Interviewer: What chemical problem does this site pose?

Designer: The target, a nitroreductase family deazaflavin-dependent oxidoreductase from Gammaproteobacteria, mixes greasy and aromatic side chains with polar groups and arginines. An antibody Fv has to cover the hydrophobic patches without leaving buried polar atoms unpaired. All structures and binding effects here are computed, not measured.

Interviewer: The target sequence is MRLPESFIRLMNPIIYLVLATPLRFFFVRTLLALRVLGRATGRSITTPLRFEKSGDAVRCFTSVDTFWWRNVKAAKEVQLLIRGQWYRASAQVTSDDPDVLRPALEHMLRIYPQDAAYQNIRMIAGKPHPDDLQAAARRAVLVDFTLLSA

The starting Fv is VH: EVQLVESGGDLVKPGGSLKLSCAASGFTFKSYWMSWVRQTPDKRLEWVATIFEEPSVTYYPDTVKGRFTISRDNAKNTLYLQMSSLKSEDTAMYYCTRVLFYYDTGYLLFDYWGQGTSVTVSS VL: NIMMTQSPSSLAVSAGEKVTMNCKSSQSLRAPYSNRYSLAWYQQKPGQSPKLLIYWASTRYSGVPDRFTGSGSGTDFTLTISSVQTEDLAVYYCHQGNLTLGQTFGGGTKLEIK

The two are predicted to dock like this:
Amino acid sequence: MRLPESFIRLMNPIIYLVLATPLRFFFVRTLLALRVLGRATGRSITTPLRFEKSGDAVRCFTSVDTFWWRNVKAAKEVQLLIRGQWYRASAQVTSDDPDVLRPALEHMLRIYPQDAAYQNIRMIAGKPHPDDLQAAARRAVLVDFTLLSA
Amino acid sequence: EVQLVESGGDLVKPGGSLKLSCAASGFTFKSYWMSWVRQTPDKRLEWVATIFEEPSVTYYPDTVKGRFTISRDNAKNTLYLQMSSLKSEDTAMYYCTRVLFYYDTGYLLFDYWGQGTSVTVSS
Amino acid sequence: NIMMTQSPSSLAVSAGEKVTMNCKSSQSLRAPYSNRYSLAWYQQKPGQSPKLLIYWASTRYSGVPDRFTGSGSGTDFTLTISSVQTEDLAVYYCHQGNLTLGQTFGGGTKLEIK
Repeated sequence: MRLPESFIRLMNPIIYLVLATPLRFFFVRTLLALRVLGRATGRSITTPLRFEKSGDAVRCFTSVDTFWWRNVKAAKEVQLLIRGQWYRASAQVTSDDPDVLRPALEHMLRIYPQDAAYQNIRMIAGKPHPDDLQAAARRAVLVDFTLLSA
Repeated sequence: EVQLVESGGDLVKPGGSLKLSCAASGFTFKSYWMSWVRQTPDKRLEWVATIFEEPSVTYYPDTVKGRFTISRDNAKNTLYLQMSSLKSEDTAMYYCTRVLFYYDTGYLLFDYWGQGTSVTVSS
Repeated sequence: NIMMTQSPSSLAVSAGEKVTMNCKSSQSLRAPYSNRYSLAWYQQKPGQSPKLLIYWASTRYSGVPDRFTGSGSGTDFTLTISSVQTEDLAVYYCHQGNLTLGQTFGGGTKLEIK
């Protein structure tokens, strides 16, 4: 994989590790790289995200504790690196909406149960703890990307 | 409930080999990264090896790289550590651990630990 | 490698007393694009394996009593036990864990109860 030098120098250290090592095989299957302009600095922010893709729809979760989703909410357009291909994308951010977030989290945890800790959700006998899921729904941030034509 | 049970620790001579096992239950083993962490006789803790969900992806500190091999059998819910060219400084209690990993920051930590298995490397 | 230094190496207190122990890292543990810190505390009681106590510097792991408080930022971190109980006899380890920077534990602080 070849990337512009300016992109590599601005990347989150985890993304740089992914691109420089055999770990890229694992991360390419389950993580994408998001690139968005930083609101405070005007410099690009690059961060890895767990994703579920269905056609042109790409869904990611984070929490209110991270900074990057606010930059995405403010941006008209972002860039996503998915399985070696760059896409332009628009984004819709959902926060503070438990009726939407709770069932979306349950679905995500069926696919990626290891991500429960990211949302502070205990997994008991393979199912999310109900109280933790309810609390997580108040703090989770859902980002729905729509891929634009390449 | 999460359980991690190590076995295979023994007394071995320098230059020898040993294979440790860790039986896992109570969670979706194939979805989690796993590690070995050892505790030396002076009670210091040292990370030894990590294996990702994808069994071919492994990571080691320089102190054991080339001598130790971490592996997993997801069908048997079992983690392994093959140790070779053993040295006296490899004497330790070896713990099987489950990894929590925060992919956006690179933060990782060990939320469950087994009881440990003792390895002694001595003439 | 990041160096992790704990102090004191040991201390002894009476039950009910407040205890503070410190952990220093050789460089900042601030997580990228975040106000959180990549630091954990583990408790190891005599004859037992370590158990996760605190992560993200100040978040209590499930089942950890309220008397345990993690705090700090940058390179300086503190574990406080507000009213020590006899079952808190243990060695306490701080830990920084990062996929790119490696895994480093402090040397431990041994807590004894008089």

Numbering runs sequentially along each chain, with antibody residues marked heavy or light and all others belonging to the target. What does the first round, heavy Y102A with light T100L, do?

Designer: Predicted binding is stronger, and this becomes the parent sequence. In CDR-H3, alanine gives up tyrosine's hydrogen bond to the A117 backbone but stays against Y118. In CDR-L3, leucine keeps threonine's contacts with P13 and L17 and adds Y16, plausibly suiting that hydrophobic patch. The Fv also repositions: light N35 bonds with the D65 backbone, and light R36 gains a hydrogen bond to S63 and a salt bridge with D65. Neither replacement can take sole credit.

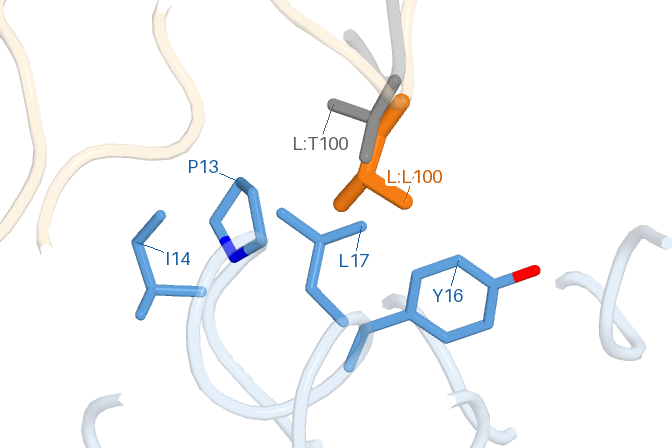
Light T100L near target P13, Y16 and L17, with the old side chain gray, the new one orange and target residues blue. Throughout, dashed lines are the polar contacts of just the one model drawn; some don't hold up in repeat predictions, and the text doesn't count them.

Interviewer: What about heavy D104Y with light Y55I and L99M?

Designer: That is predicted to bind worse, so the parent sequence stays. Heavy D104 hydrogen-bonds to T62 and Y118, whereas tyrosine rests against T66 and Y118 and bonds to N12 through its backbone. Light Y55, a framework residue, loses its hydrogen bonds to N120 and the A117 backbone, and light M99 only grazes L17, which leucine contacts properly. The lost polar pairings are a likely cost.

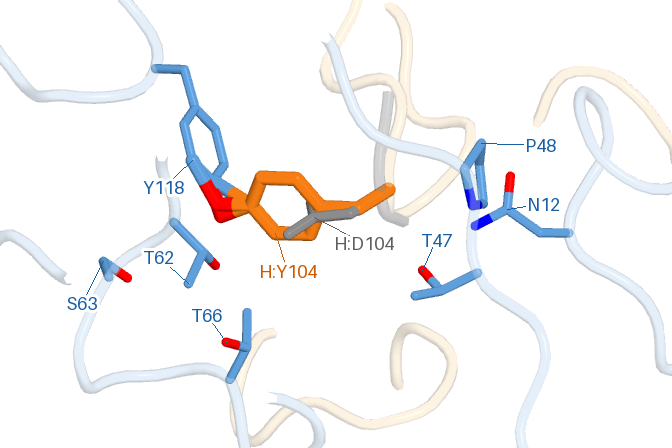
Heavy D104Y with target N12, T62, T66 and Y118.

Interviewer: And heavy Y103I with light L100V?

Designer: The pair is predicted to be tolerated, without gain, and is not kept. Isoleucine retains tyrosine's contacts with L31 and R50, adding P48, L49 and a backbone bond to N12. Valine reaches the same residues as light L100, though light L99 leaves L17. Both positions appear to accept another hydrophobic shape.

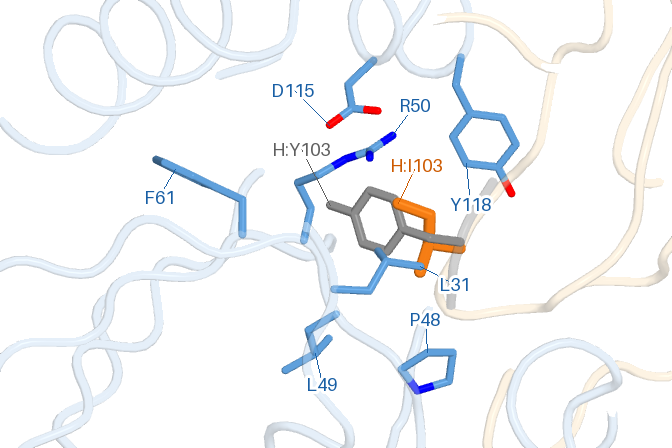
Heavy Y103I beside target L31, P48, L49 and R50.

Interviewer: How do light R30K, S34K and S62D fare?

Designer: Predicted binding is about the same, and the parent sequence stands. Light position 30 loses a faint touch on F67, light K34 settles against T66, and light position 62 stays against R122, with no salt bridge despite its new negative charge. The Fv moves, and light N35 and R36 lose their bonds to the D65 backbone and S63, so those may be dispensable or compensated.

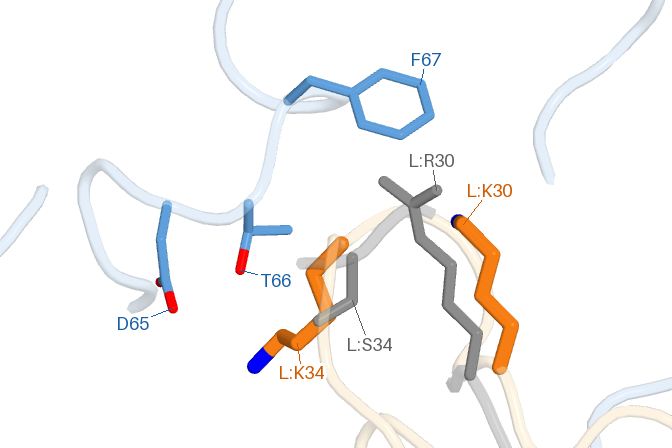
Light S34K and R30K near target D65, T66 and F67.

Interviewer: What happens with heavy E53H alone?

Designer: It is predicted to weaken binding and is dropped. This CDR-H2 glutamate only brushes T30 and Q114, histidine makes no lasting contact, and light L99 loses L17. Such faint contacts explain little, though a negative charge may be useful near R50.

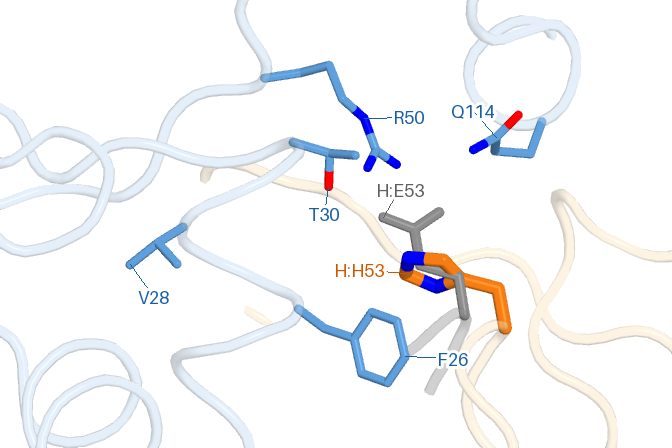
Heavy E53H with target T30, R50 and Q114.

Interviewer: Next is heavy Y103D with light P32K and Y55T.

Designer: Predicted binding is far weaker, so nothing carries forward. The complex cannot be placed reliably, leaving only the old contacts to reason from. Heavy Y103 lies against L31 and R50, light Y55 bonds to A117 and N120, and light P32 skims N12 and P13. Aspartate beside a leucine could be costly to bury, but the other replacements may matter as much.

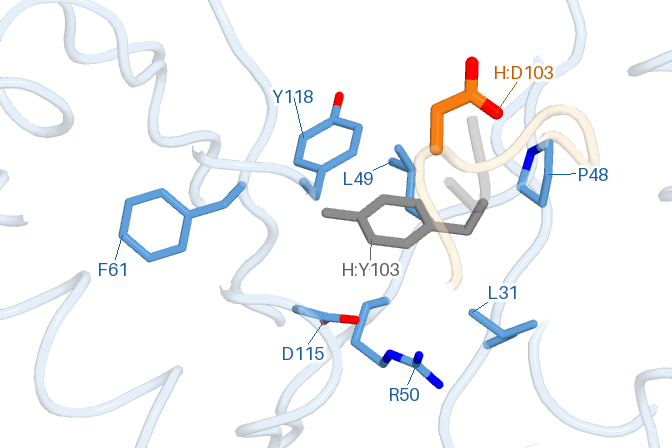
Heavy Y103D, laid onto the parent sequence's pose, near target L31, P48, L49 and R50.

Interviewer: What of heavy W33Y, V57G and D104W?

Designer: These are predicted to be severely damaging and are discarded, with no trustworthy bound arrangement. Heavy W33 and V57 have no consistent target contact in the parent sequence, while heavy D104 bonds to T62 and Y118. Tryptophan may be too bulky for that polar spot, although the other replacements could disturb the loops.

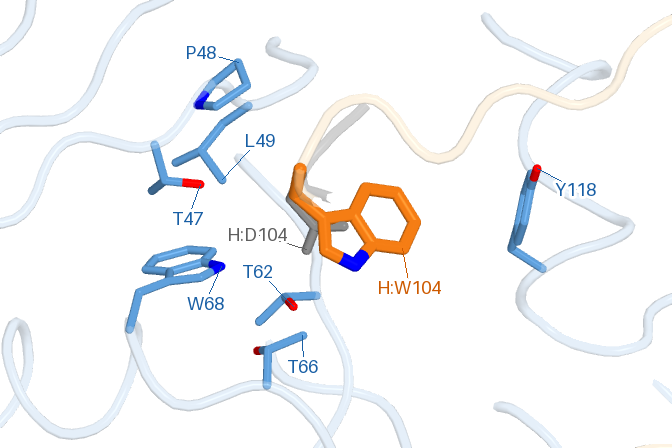
Heavy D104W among target P48, T62, W68 and Y118.

Interviewer: And heavy F101I?

Designer: This is predicted to be advantageous and joins the parent sequence. Phenylalanine has no stable contact, and isoleucine merely grazes D115 and Y118. But heavy D104 gains a backbone-to-backbone hydrogen bond with P48 and a contact with W68. I infer that the smaller, branched residue helps CDR-H3 seat itself.

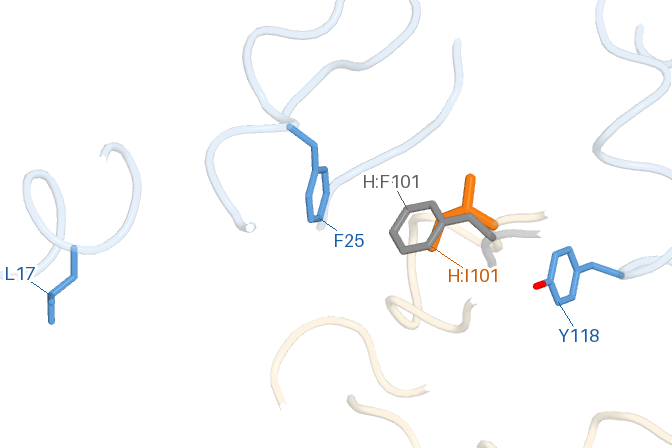
Heavy F101I with target L17, F25 and Y118.

Interviewer: How does heavy T58H with light S34L compare?

Designer: The variant is predicted to bind worse and is set aside. Heavy position 58 stays clear of the target either way. Leucine at light 34 makes firmer contact with D65 and T66 than serine, but the Fv shifts and heavy D104 loses its hydrogen bonds to P48, T62 and W68. That loss may outweigh the local gain.

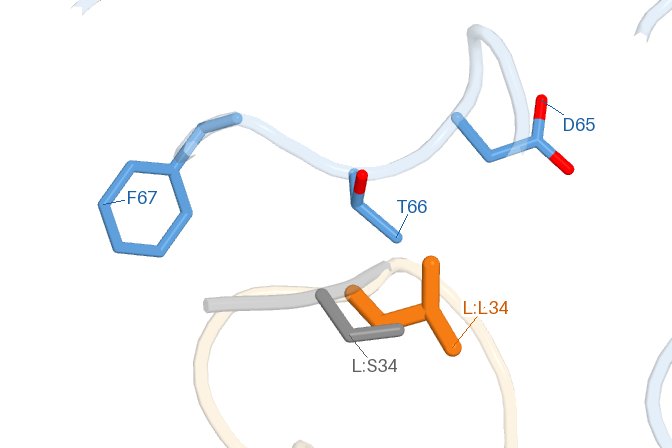
Light S34L beside target D65, T66 and F67.

Interviewer: What follows from heavy Y103F with light R30Q and N35T?

Designer: Predicted binding hardly changes, so the parent sequence remains. Phenylalanine keeps L31 and R50 and adds P48, suggesting the hydroxyl is unnecessary here. Light position 30 makes no contact before or after. Light T35 preserves asparagine's contact with F67 and its bond to D65, which joins backbone atoms and so needs no particular side chain.

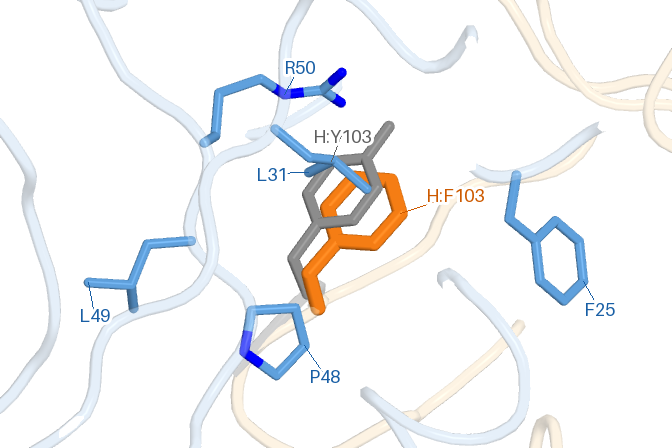
Heavy Y103F near target L31, P48 and R50.

Interviewer: And heavy Y59R?

Designer: It is predicted to be neutral and is not adopted. Neither side chain engages the target. Elsewhere, heavy V57 gains L23, heavy D104 trades its bonds to P48 and W68 for one to Y118, and heavy E53 loses a salt bridge with R50. These changes may roughly cancel.

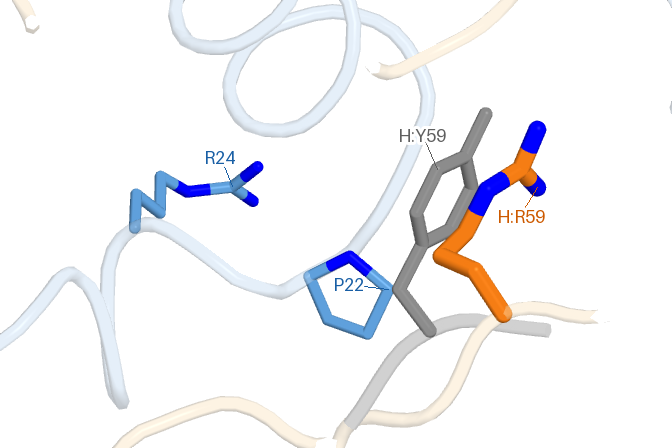
Heavy Y59R with target P22 and R24.

Interviewer: What about heavy L100K with light S62R?

Designer: Together they are predicted to weaken binding greatly, and both are dropped. No dependable complex emerges. In the parent sequence, heavy L100 nestles against Q114, A117 and Y118, and light S62 lies against R122. Lysine could bury a charge, and arginine could repel R122, but their effects cannot be separated.

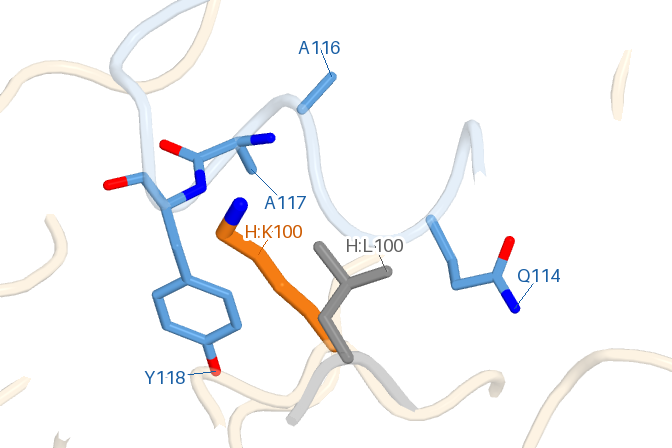
Heavy L100K, superimposed on the parent sequence's pose, by target Q114, A117 and Y118.

Interviewer: How about heavy L109M?

Designer: Predicted binding stays level, and leucine is retained. Methionine loses leucine's contact with Y118. Heavy D104 picks up Y118 while losing its P48 bond, and heavy F52 reaches L17, which may compensate.

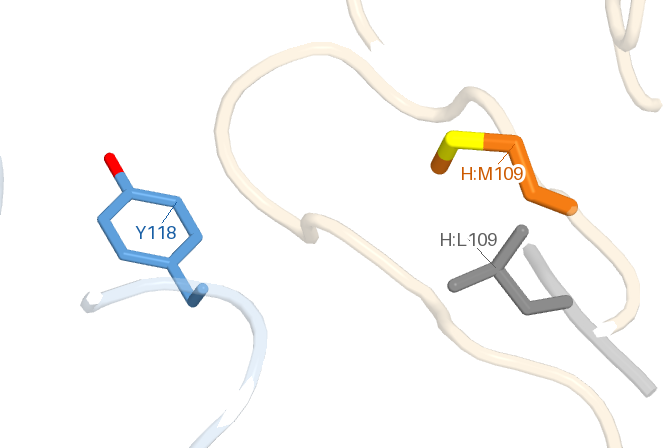
Heavy L109M next to target Y118.

Interviewer: What do heavy K30S, S31N and A102L do?

Designer: They are predicted to strengthen binding, and all enter the parent sequence. In CDR-H1, position 30 remains out of contact and position 31 keeps its backbone bond to Q114. Heavy L102 meets Y118 as alanine does, with more hydrophobic surface to offer. Heavy W33 gains I14 and heavy F52 gains L17, while heavy Y103 leaves L31 and bonds to the F61 backbone. Heavy E53 loses its R50 salt bridge. Better overall seating is plausible, but no single replacement is isolated.

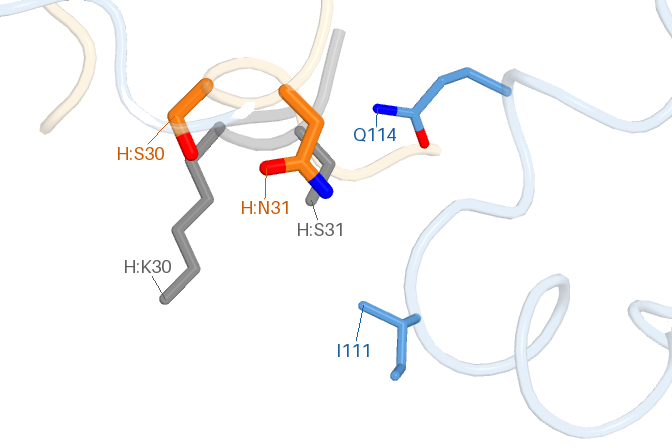
Heavy S31N and K30S near target I111 and Q114.

Interviewer: And heavy F52G and Y103D with light R60E?

Designer: The result is predicted to bind much worse, with no credible docking, and is not kept. Glycine removes the heavy F52 ring that covers L17. Aspartate replaces a tyrosine that touches L49, R50 and Y118 and bonds to F61. Light R60 only brushes N120. Losing the aromatic rings seems the likelier cause.

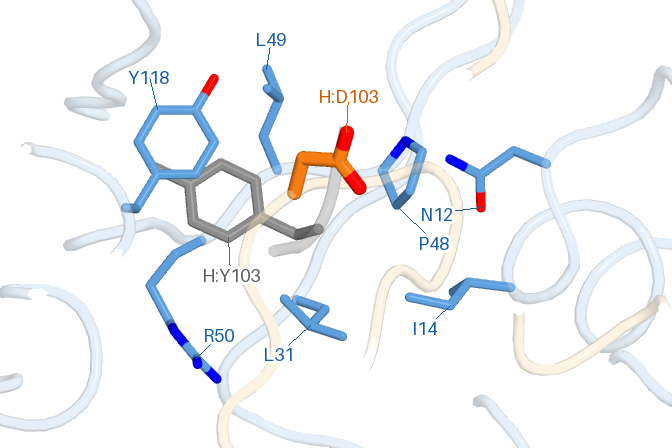
Heavy Y103D, overlaid on the parent sequence's pose, with target L49, R50 and Y118.

Interviewer: What does light R30T do?

Designer: It is predicted to be tolerated but brings no advantage, so arginine stays. Its fleeting contact with F67 disappears, apparently at little cost.

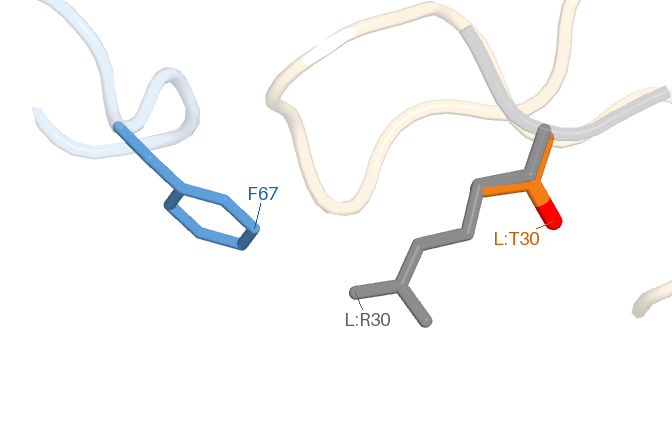
Light R30T near target F67.

Interviewer: Which design is best overall?

Designer: The one carrying heavy K30S, S31N, F101I and Y102L with light T100L. Its predicted binding is far stronger than at the start, and its modelled interface is confident.

Its sequence is VH: EVQLVESGGDLVKPGGSLKLSCAASGFTFSNYWMSWVRQTPDKRLEWVATIFEEPSVTYYPDTVKGRFTISRDNAKNTLYLQMSSLKSEDTAMYYCTRVLILYDTGYLLFDYWGQGTSVTVSS VL: NIMMTQSPSSLAVSAGEKVTMNCKSSQSLRAPYSNRYSLAWYQQKPGQSPKLLIYWASTRYSGVPDRFTGSGSGTDFTLTISSVQTEDLAVYYCHQGNLLLGQTFGGGTKLEIK

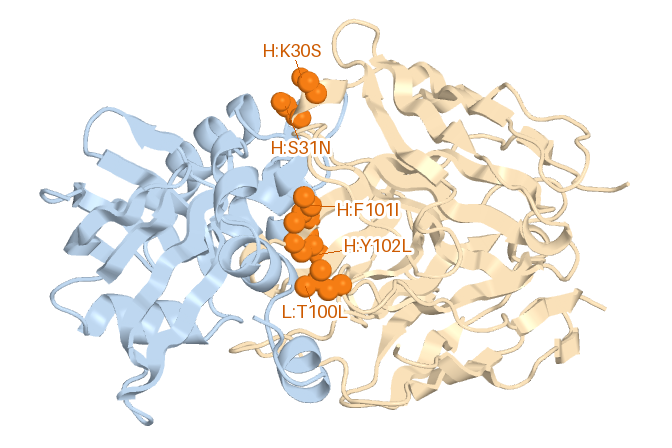
The final complex, target pale blue and binder pale orange, with side chains that differ from the start as orange spheres.

Interviewer: What does this target want from a binder?

Designer: The predictions favor a CDR-H3 that combines hydrophobic contact with a small polar anchor. Heavy D104 bonds to T62, W68 and Y118, and its backbone to N12 and P48. Beside it, heavy 103 suits tyrosine, with phenylalanine or isoleucine tolerated in earlier parent sequences. Heavy 102 carries leucine against Y118, and heavy 101 prefers isoleucine to phenylalanine.

Around that, they favor hydrophobic cover for P13, I14, Y16 and L17, from leucine or valine at light 100 and the rings of heavy W33 and F52. They also favor keeping heavy E53, finally bonded to T30, and light Y55, bonded to the A117 backbone. Light 33 and 35 pair with the F67 and D65 backbones, while light 30 is permissive.

Avoid histidine at heavy 53. Be wary too of large aromatics at heavy 104, aspartate at heavy 103, lysine at heavy 100, arginine at light 62, and shrinking heavy F52 or light Y55, though those predicted losses all come from combined replacements.